Interviewer: The target is a fungal protein containing an inhibitor I9 domain, and the binder is an antibody Fv.

Target: MTSSVYIVRFKEDATPADVYKIKKDLVDSGAEITHEYTLIKAVAVKLPDAEISTLETHPSVAQVEKDQEVKAY

Starting design: VH: QVQLVESGGGVAQPGRSLRLSCAASGFTFALFNMHWVRQAPGKGLEWVAGIERFTGDTYYTDSVKGRFTISRDNSRSTLYLDINSLRAEDTAVYYCARAAEKNGNWYLDLWGLGTLVTVSS VL: DIQVTQSPSSLSAFVGDRVTITCRASQGISNNFNWYQQKPGRAPKLLISSASSSHRGVPSRFTASGSGTHFTLTISSLQPEDFATYYCQQYLGGAILAFGGGTKVDIK

Co-folded model of the target and the binder:
Amino acid sequence: MTSSVYIVRFKEDATPADVYKIKKDLVDSGAEITHEYTLIKAVAVKLPDAEISTLETHPSVAQVEKDQEVKAY
Amino acid sequence: QVQLVESGGGVAQPGRSLRLSCAASGFTFALFNMHWVRQAPGKGLEWVAGIERFTGDTYYTDSVKGRFTISRDNSRSTLYLDINSLRAEDTAVYYCARAAEKNGNWYLDLWGLGTLVTVSS
Amino acid sequence: DIQVTQSPSSLSAFVGDRVTITCRASQGISNNFNWYQQKPGRAPKLLISSASSSHRGVPSRFTASGSGTHFTLTISSLQPEDFATYYCQQYLGGAILAFGGGTKVDIK
Repeated sequence: MTSSVYIVRFKEDATPADVYKIKKDLVDSGAEITHEYTLIKAVAVKLPDAEISTLETHPSVAQVEKDQEVKAY
Repeated sequence: QVQLVESGGGVAQPGRSLRLSCAASGFTFALFNMHWVRQAPGKGLEWVAGIERFTGDTYYTDSVKGRFTISRDNSRSTLYLDINSLRAEDTAVYYCARAAEKNGNWYLDLWGLGTLVTVSS
Repeated sequence: DIQVTQSPSSLSAFVGDRVTITCRASQGISNNFNWYQQKPGRAPKLLISSASSSHRGVPSRFTASGSGTHFTLTISSLQPEDFATYYCQQYLGGAILAFGGGTKVDIK
């Protein structure tokens, strides 16, 4: 199963408790949060590609985007 | 590998209680709705209970309300079914099933092999 | 509770026959219908979902159609390995579901 890093942006009206619960559920189920963004209310999480459509339906999730690999010179 | 493994079945007397467990592996358990489906010997499939992935809301078929409790522990990737006041009609193979969603449509895409509950006096 | 009625309850047919299995929903508010195959002694497996016309490894001879309260599964040319019981299932809102009573298919 192929996994990638995804940027999960939460809805503006998601409460801190809503966001905490999503993060806890992901980590408890073995997902890895690789970064937390404070300015845009988002996290980076490593997840199997096949599971992303399921996460996109979460009522507190606004958007899920695949983190693009940037090649260095 | 992605799998569901049920346990906790066995022979029990009417009126007793039993806990079924379903261990999930190979996928992010917290992201999926989970269900119990049972099948009495020689009979069809009967949905028993479901639990919503995000809210934890629970749903039951009418015949088991008040006796059965579905629950989940995301940190152990495990689904449970607590069966109280066992009756002869509860004799069945109990399957654990995962629900997936695509474009607003839901389906049970992963099933365990089942665990047999036999209720006899 | 939602209810689904499936017919026929059993059938026998020759290899190569076209077979149609019908399900009717008590409420026509969900087109989220799925079909499962169960071989003797085995767990059920997903055959066709409303989200996809077929799932990986499912032969093209299996097709499903329908809307509202009337849904069908068709096997265009029955094969010996299609000996199984078939279940339809309606899903409402991601939370509540019901199965049809099943159709046992025997090969003559």

How does it sit?

Designer: All structures and binding changes here are computed, not measured. H: and L: mark the heavy and light chains, each numbered sequentially; unprefixed residues are the target's. In CDR-H1, H:T28 and H:F32 meet E51, H:A30 meets D25 and S29, and H:L31 rests against L26 and L55. In CDR-H2, H:R53 hydrogen-bonds to T57, and H:F54 lies against H58 and P59. Framework residues H:N74 and H:S75 reach D25 and D28.

Interviewer: L:F33, in CDR-L1, has no lasting target contact. Is binding impaired by F to Y at position 33?

Designer: No, it's predicted to be preserved. Tyrosine makes no steady contact either.

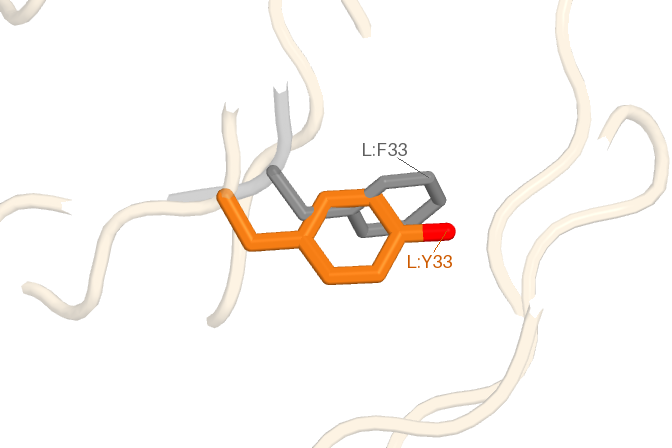
The change from L:F33 to tyrosine, with no target residue nearby; close-ups show old side chains gray, new ones orange and target residues blue. Throughout, dashed lines are the polar contacts of just the one model drawn; the text goes by what most predictions agree on, which may be fewer bonds.

Interviewer: H:G26, in CDR-H1, grazes M1. Is the mutant with G to S at position 26 stronger or weaker than the incumbent?

Designer: Neither, about on par in the prediction. Serine drops that faint contact, apparently at little cost.

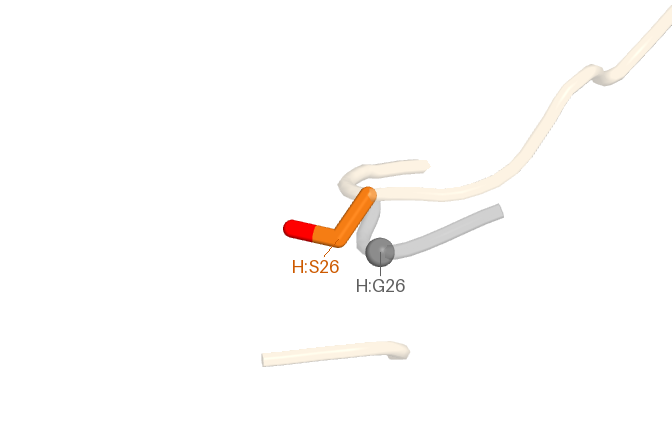
H:G26 changed to serine, with no target residue close enough to draw.

Interviewer: H:L31 contacts L26 and L55. Would Y in its place, L to Y at position 31, bind any differently?

Designer: Yes, more weakly, by prediction. No reliable pose emerges. The bulky, polar-tipped ring probably fits poorly between those leucines.

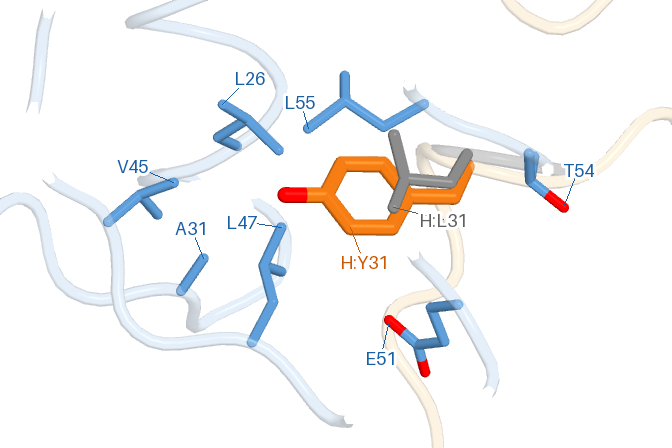
H:L31 changed to tyrosine, overlaid on the earlier pose near L26, L47 and L55.

Interviewer: H:F32 leans on E51. Is F to W at position 32 predicted to strengthen or weaken binding?

Designer: Neither; it stays about the same. Tryptophan keeps that contact, and H:R53 gains a hydrogen bond to the T54 backbone. Either ring seems to fit, and the starting design stays.

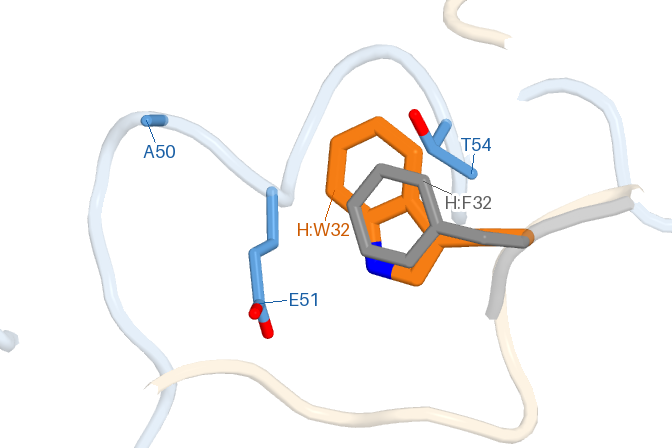
H:F32 changed to tryptophan, beside A50, E51 and T54.

Interviewer: H:F29, in CDR-H1, only brushes S29. What happens with F to K at position 29?

Designer: Predicted binding decreases, and the pose becomes uncertain. So faint a contact doesn't explain that; perhaps the ring supports the loop from within, which charged lysine would do poorly.

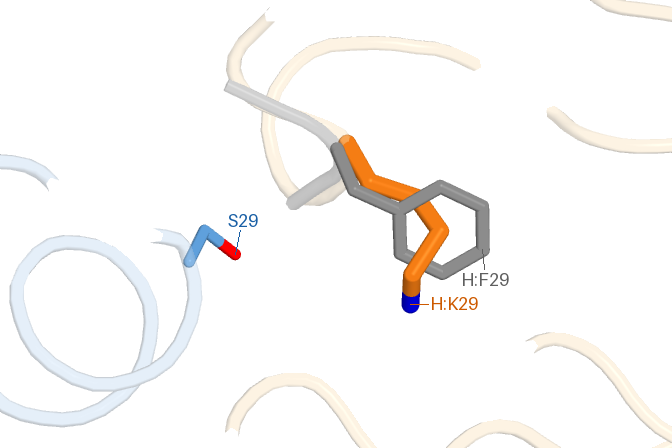
H:F29 changed to lysine, near S29.

Interviewer: H:E101, in CDR-H3, skims S53, T54 and T57. With E to S at position 101, does the binder become less sticky?

Designer: No, it's predicted to become far stickier, and this mutant is the new incumbent. Its backbone hydrogen-bonds to S53 and T54, and the serine both bonds to T57 and lies against it. H:F32 now reaches T54, and H:R53 bonds to the T54 and T57 backbones. A shorter, uncharged side chain probably lets the loop settle against this helix.

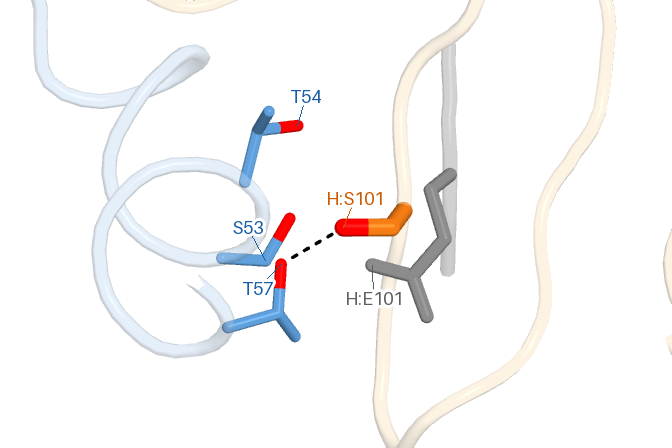
H:E101 changed to serine, facing S53, T54 and T57.

Interviewer: Besides those bonds, H:R53 touches H58, while H:F29 brushes S29. Is binding impaired by F to Y at position 29 plus R to M at position 53?

Designer: No, the prediction has it preserved, so the incumbent stays. Tyrosine still brushes S29. Methionine gives up arginine's bonds and only grazes K21 and D25. H:T28 loses S29, H:F54 loses D18 and K21, and H:R72 approaches the like-charged K21. New contacts from H:W106 to T54 and T57 may compensate, but the two changes can't be separated.

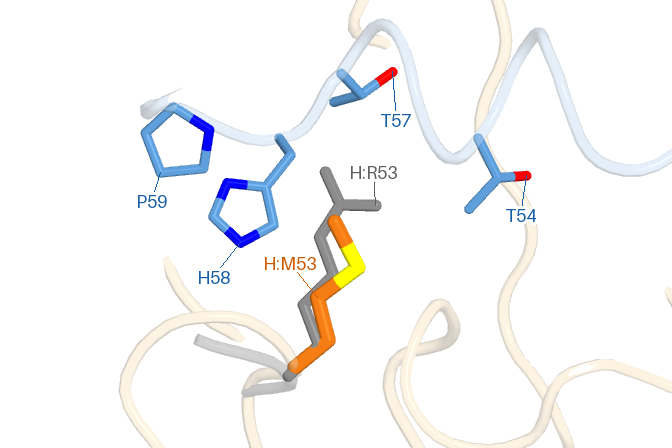
H:R53 changed to methionine, with T54, T57, H58 and P59.

Interviewer: H:F54 spans D18, K21, H58 and P59. Is the mutant with F to L at position 54 stronger or weaker?

Designer: Much weaker, as modelled, with no dependable pose. Leucine is hydrophobic too, but probably lacks the broad, flat face needed to cover that patch.

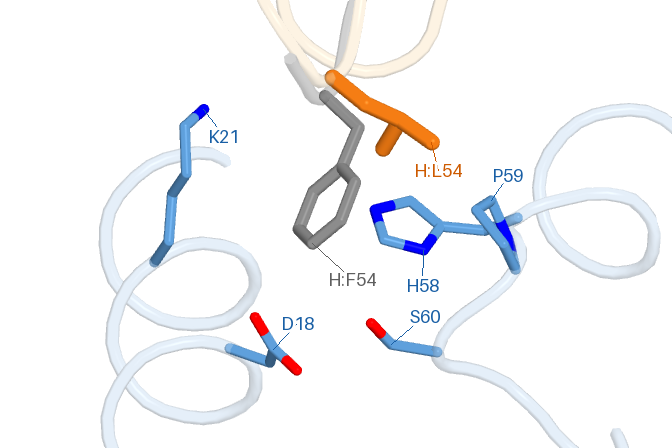
H:F54 changed to leucine, among D18, K21, H58, P59 and S60.

Interviewer: H:N103, in CDR-H3, just reaches T57. Would N to G at position 103 bind any differently?

Designer: Yes, more strongly in the prediction, so it joins H:S101 in the incumbent. Glycine has the same marginal contact, leaving the gain unexplained; its backbone freedom may ease the loop's turn.

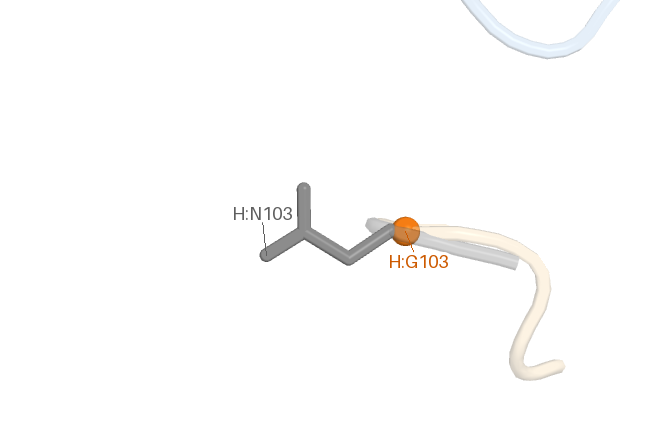
H:N103 changed to glycine, with no target residue close enough to draw.

Interviewer: H:T28 rests on L47 and hydrogen-bonds to E51. Is T to S at position 28 predicted to strengthen or weaken binding?

Designer: To weaken it greatly. Serine keeps the E51 bonds but loses L47, and H:F54 loses K21. Threonine's methyl group seems to supply packing that a hydroxyl alone cannot.

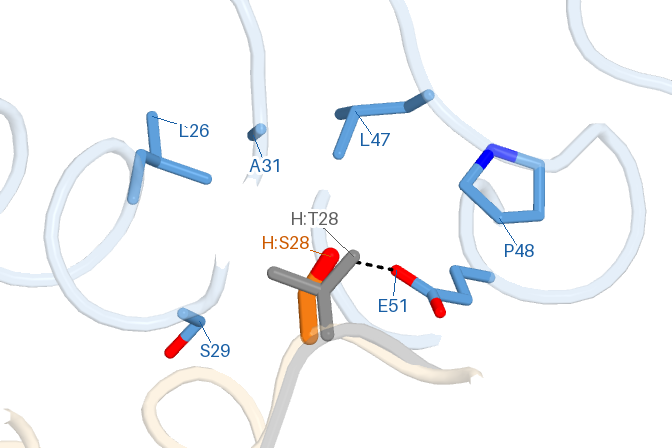
H:T28 changed to serine, near S29, L47, P48 and E51.

Interviewer: H:L31 still lies against L26 and L55. What happens with L to N at position 31?

Designer: Predicted binding falls sharply, and no convincing pose remains. Asparagine is about leucine's size, but its amide would likely lack partners there. Together with tyrosine, it suggests that both shape and hydrophobicity matter.

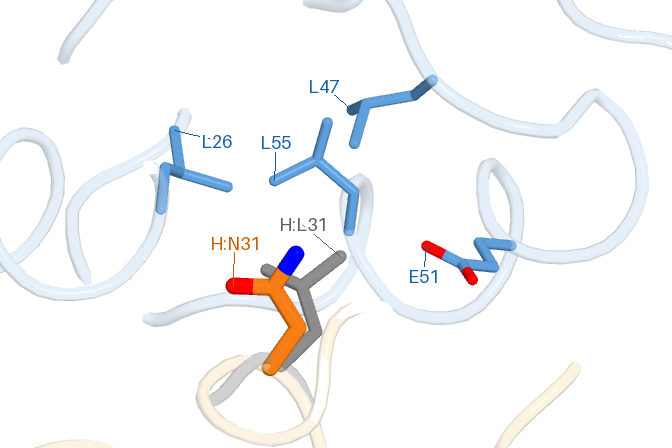
H:L31 changed to asparagine, overlaid on the earlier pose with L26, L47, E51 and L55.

Interviewer: H:R53 bonds to T54 and T57 and touches H58. With R to K at position 53, is the binder less sticky?

Designer: Yes, far less, by prediction, and the pose is unresolved. Charge alone seems insufficient; lysine may not reproduce arginine's spread of hydrogen bonds. Yet methionine was tolerated alongside H:Y29, with rearranged contacts, so those bonds aren't always required.

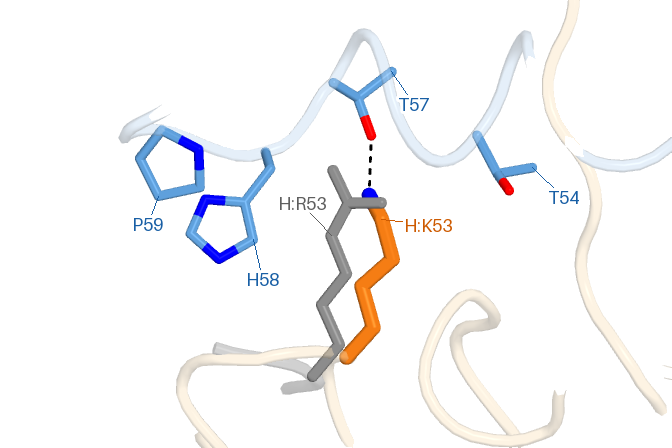
H:R53 changed to lysine, beside T54, T57, H58 and P59.

Interviewer: H:R53 and H:S101 both engage T54 and T57. Is binding impaired by R to L at position 53 with S to H at position 101?

Designer: Yes, severely in the prediction, with no trustworthy pose. Leucine's side chain cannot hydrogen-bond, and histidine may crowd the helix; either or both could be responsible.

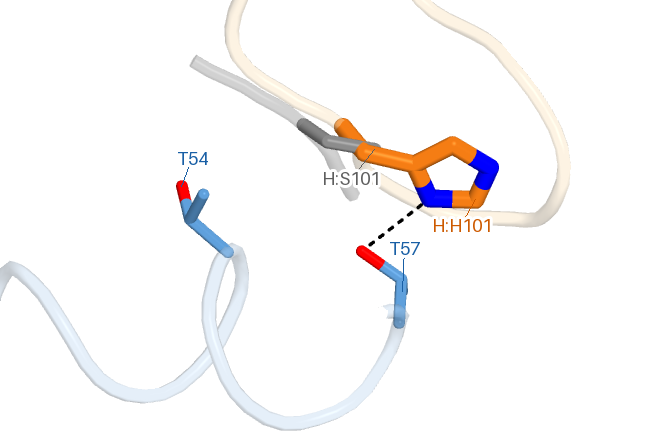
H:S101 changed to histidine, next to T54 and T57.

Interviewer: H:L31 contacts L26 and L55, and H:G103 grazes T57. Is L to R at position 31 with G to L at position 103 stronger or weaker?

Designer: Predicted to be much weaker, without a settled pose. A charge among leucines is a plausible cause, given the other H:L31 mutants, though losing glycine may contribute.

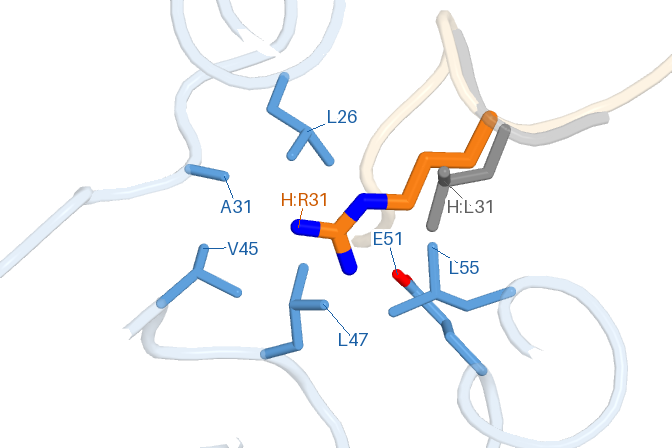
H:L31 changed to arginine, overlaid on the earlier pose near L26, E51 and L55.

Interviewer: H:F27, in CDR-H1, skims S29 and E51; H:S101 bonds to S53, T54 and T57. Would F to L at position 27 with S to N at position 101 bind any differently?

Designer: Yes, more strongly, as computed, and both are kept. Each retains its predecessor's contacts, while H:L31 adds E51. CDR-H1 may seat more closely, but neither change can be credited alone.

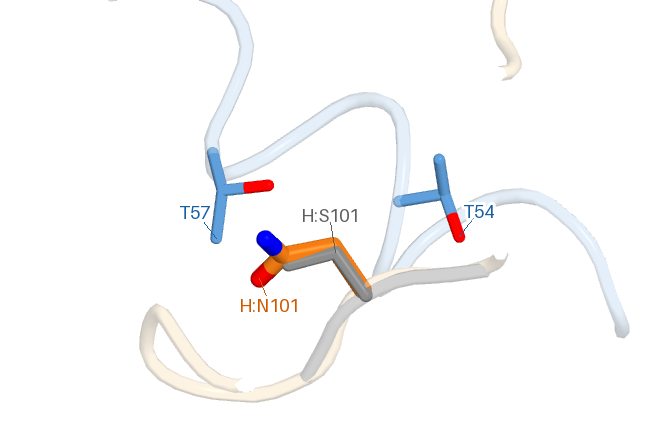
H:S101 changed to asparagine, beside T54 and T57.

Interviewer: Which design is best overall?

Designer: That one, carrying H:L27, H:N101 and H:G103. It has a confident modelled interface and is predicted to bind far better than the start.

Final design: VH: QVQLVESGGGVAQPGRSLRLSCAASGLTFALFNMHWVRQAPGKGLEWVAGIERFTGDTYYTDSVKGRFTISRDNSRSTLYLDINSLRAEDTAVYYCARAANKGGNWYLDLWGLGTLVTVSS VL: DIQVTQSPSSLSAFVGDRVTITCRASQGISNNFNWYQQKPGRAPKLLISSASSSHRGVPSRFTASGSGTHFTLTISSLQPEDFATYYCQQYLGGAILAFGGGTKVDIK

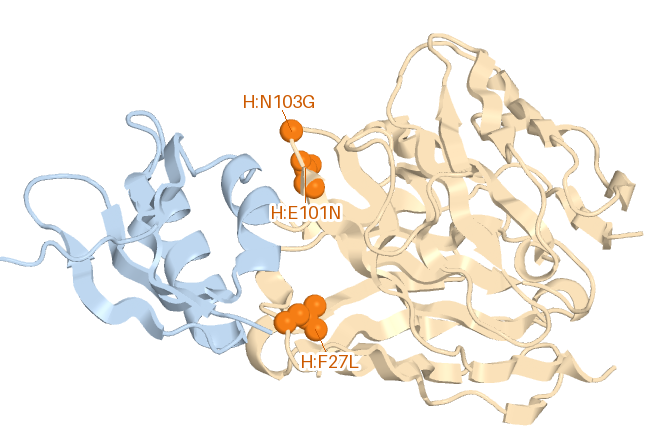
The final complex, target pale blue and binder pale orange, with side chains that differ from the start as orange spheres.

Interviewer: What does this target want from a binder?

Designer: The predictions favor an interface carried by the heavy chain. H:T28 offers a hydroxyl to E51 and a methyl to L47, H:L31 an aliphatic side chain to L26 and L55, and H:F54 an aromatic face to H58 and P59. Along S53, T54 and T57, they favor H:R53 and a compact, neutral, polar residue at H:101, with glycine nearby at H:103. Rings at H:29 and H:32 are compatible. They disfavor polar or bulky replacements at H:31, lysine at H:29 or H:53, glutamate at H:101, and even conservative trimming of H:T28 or H:F54.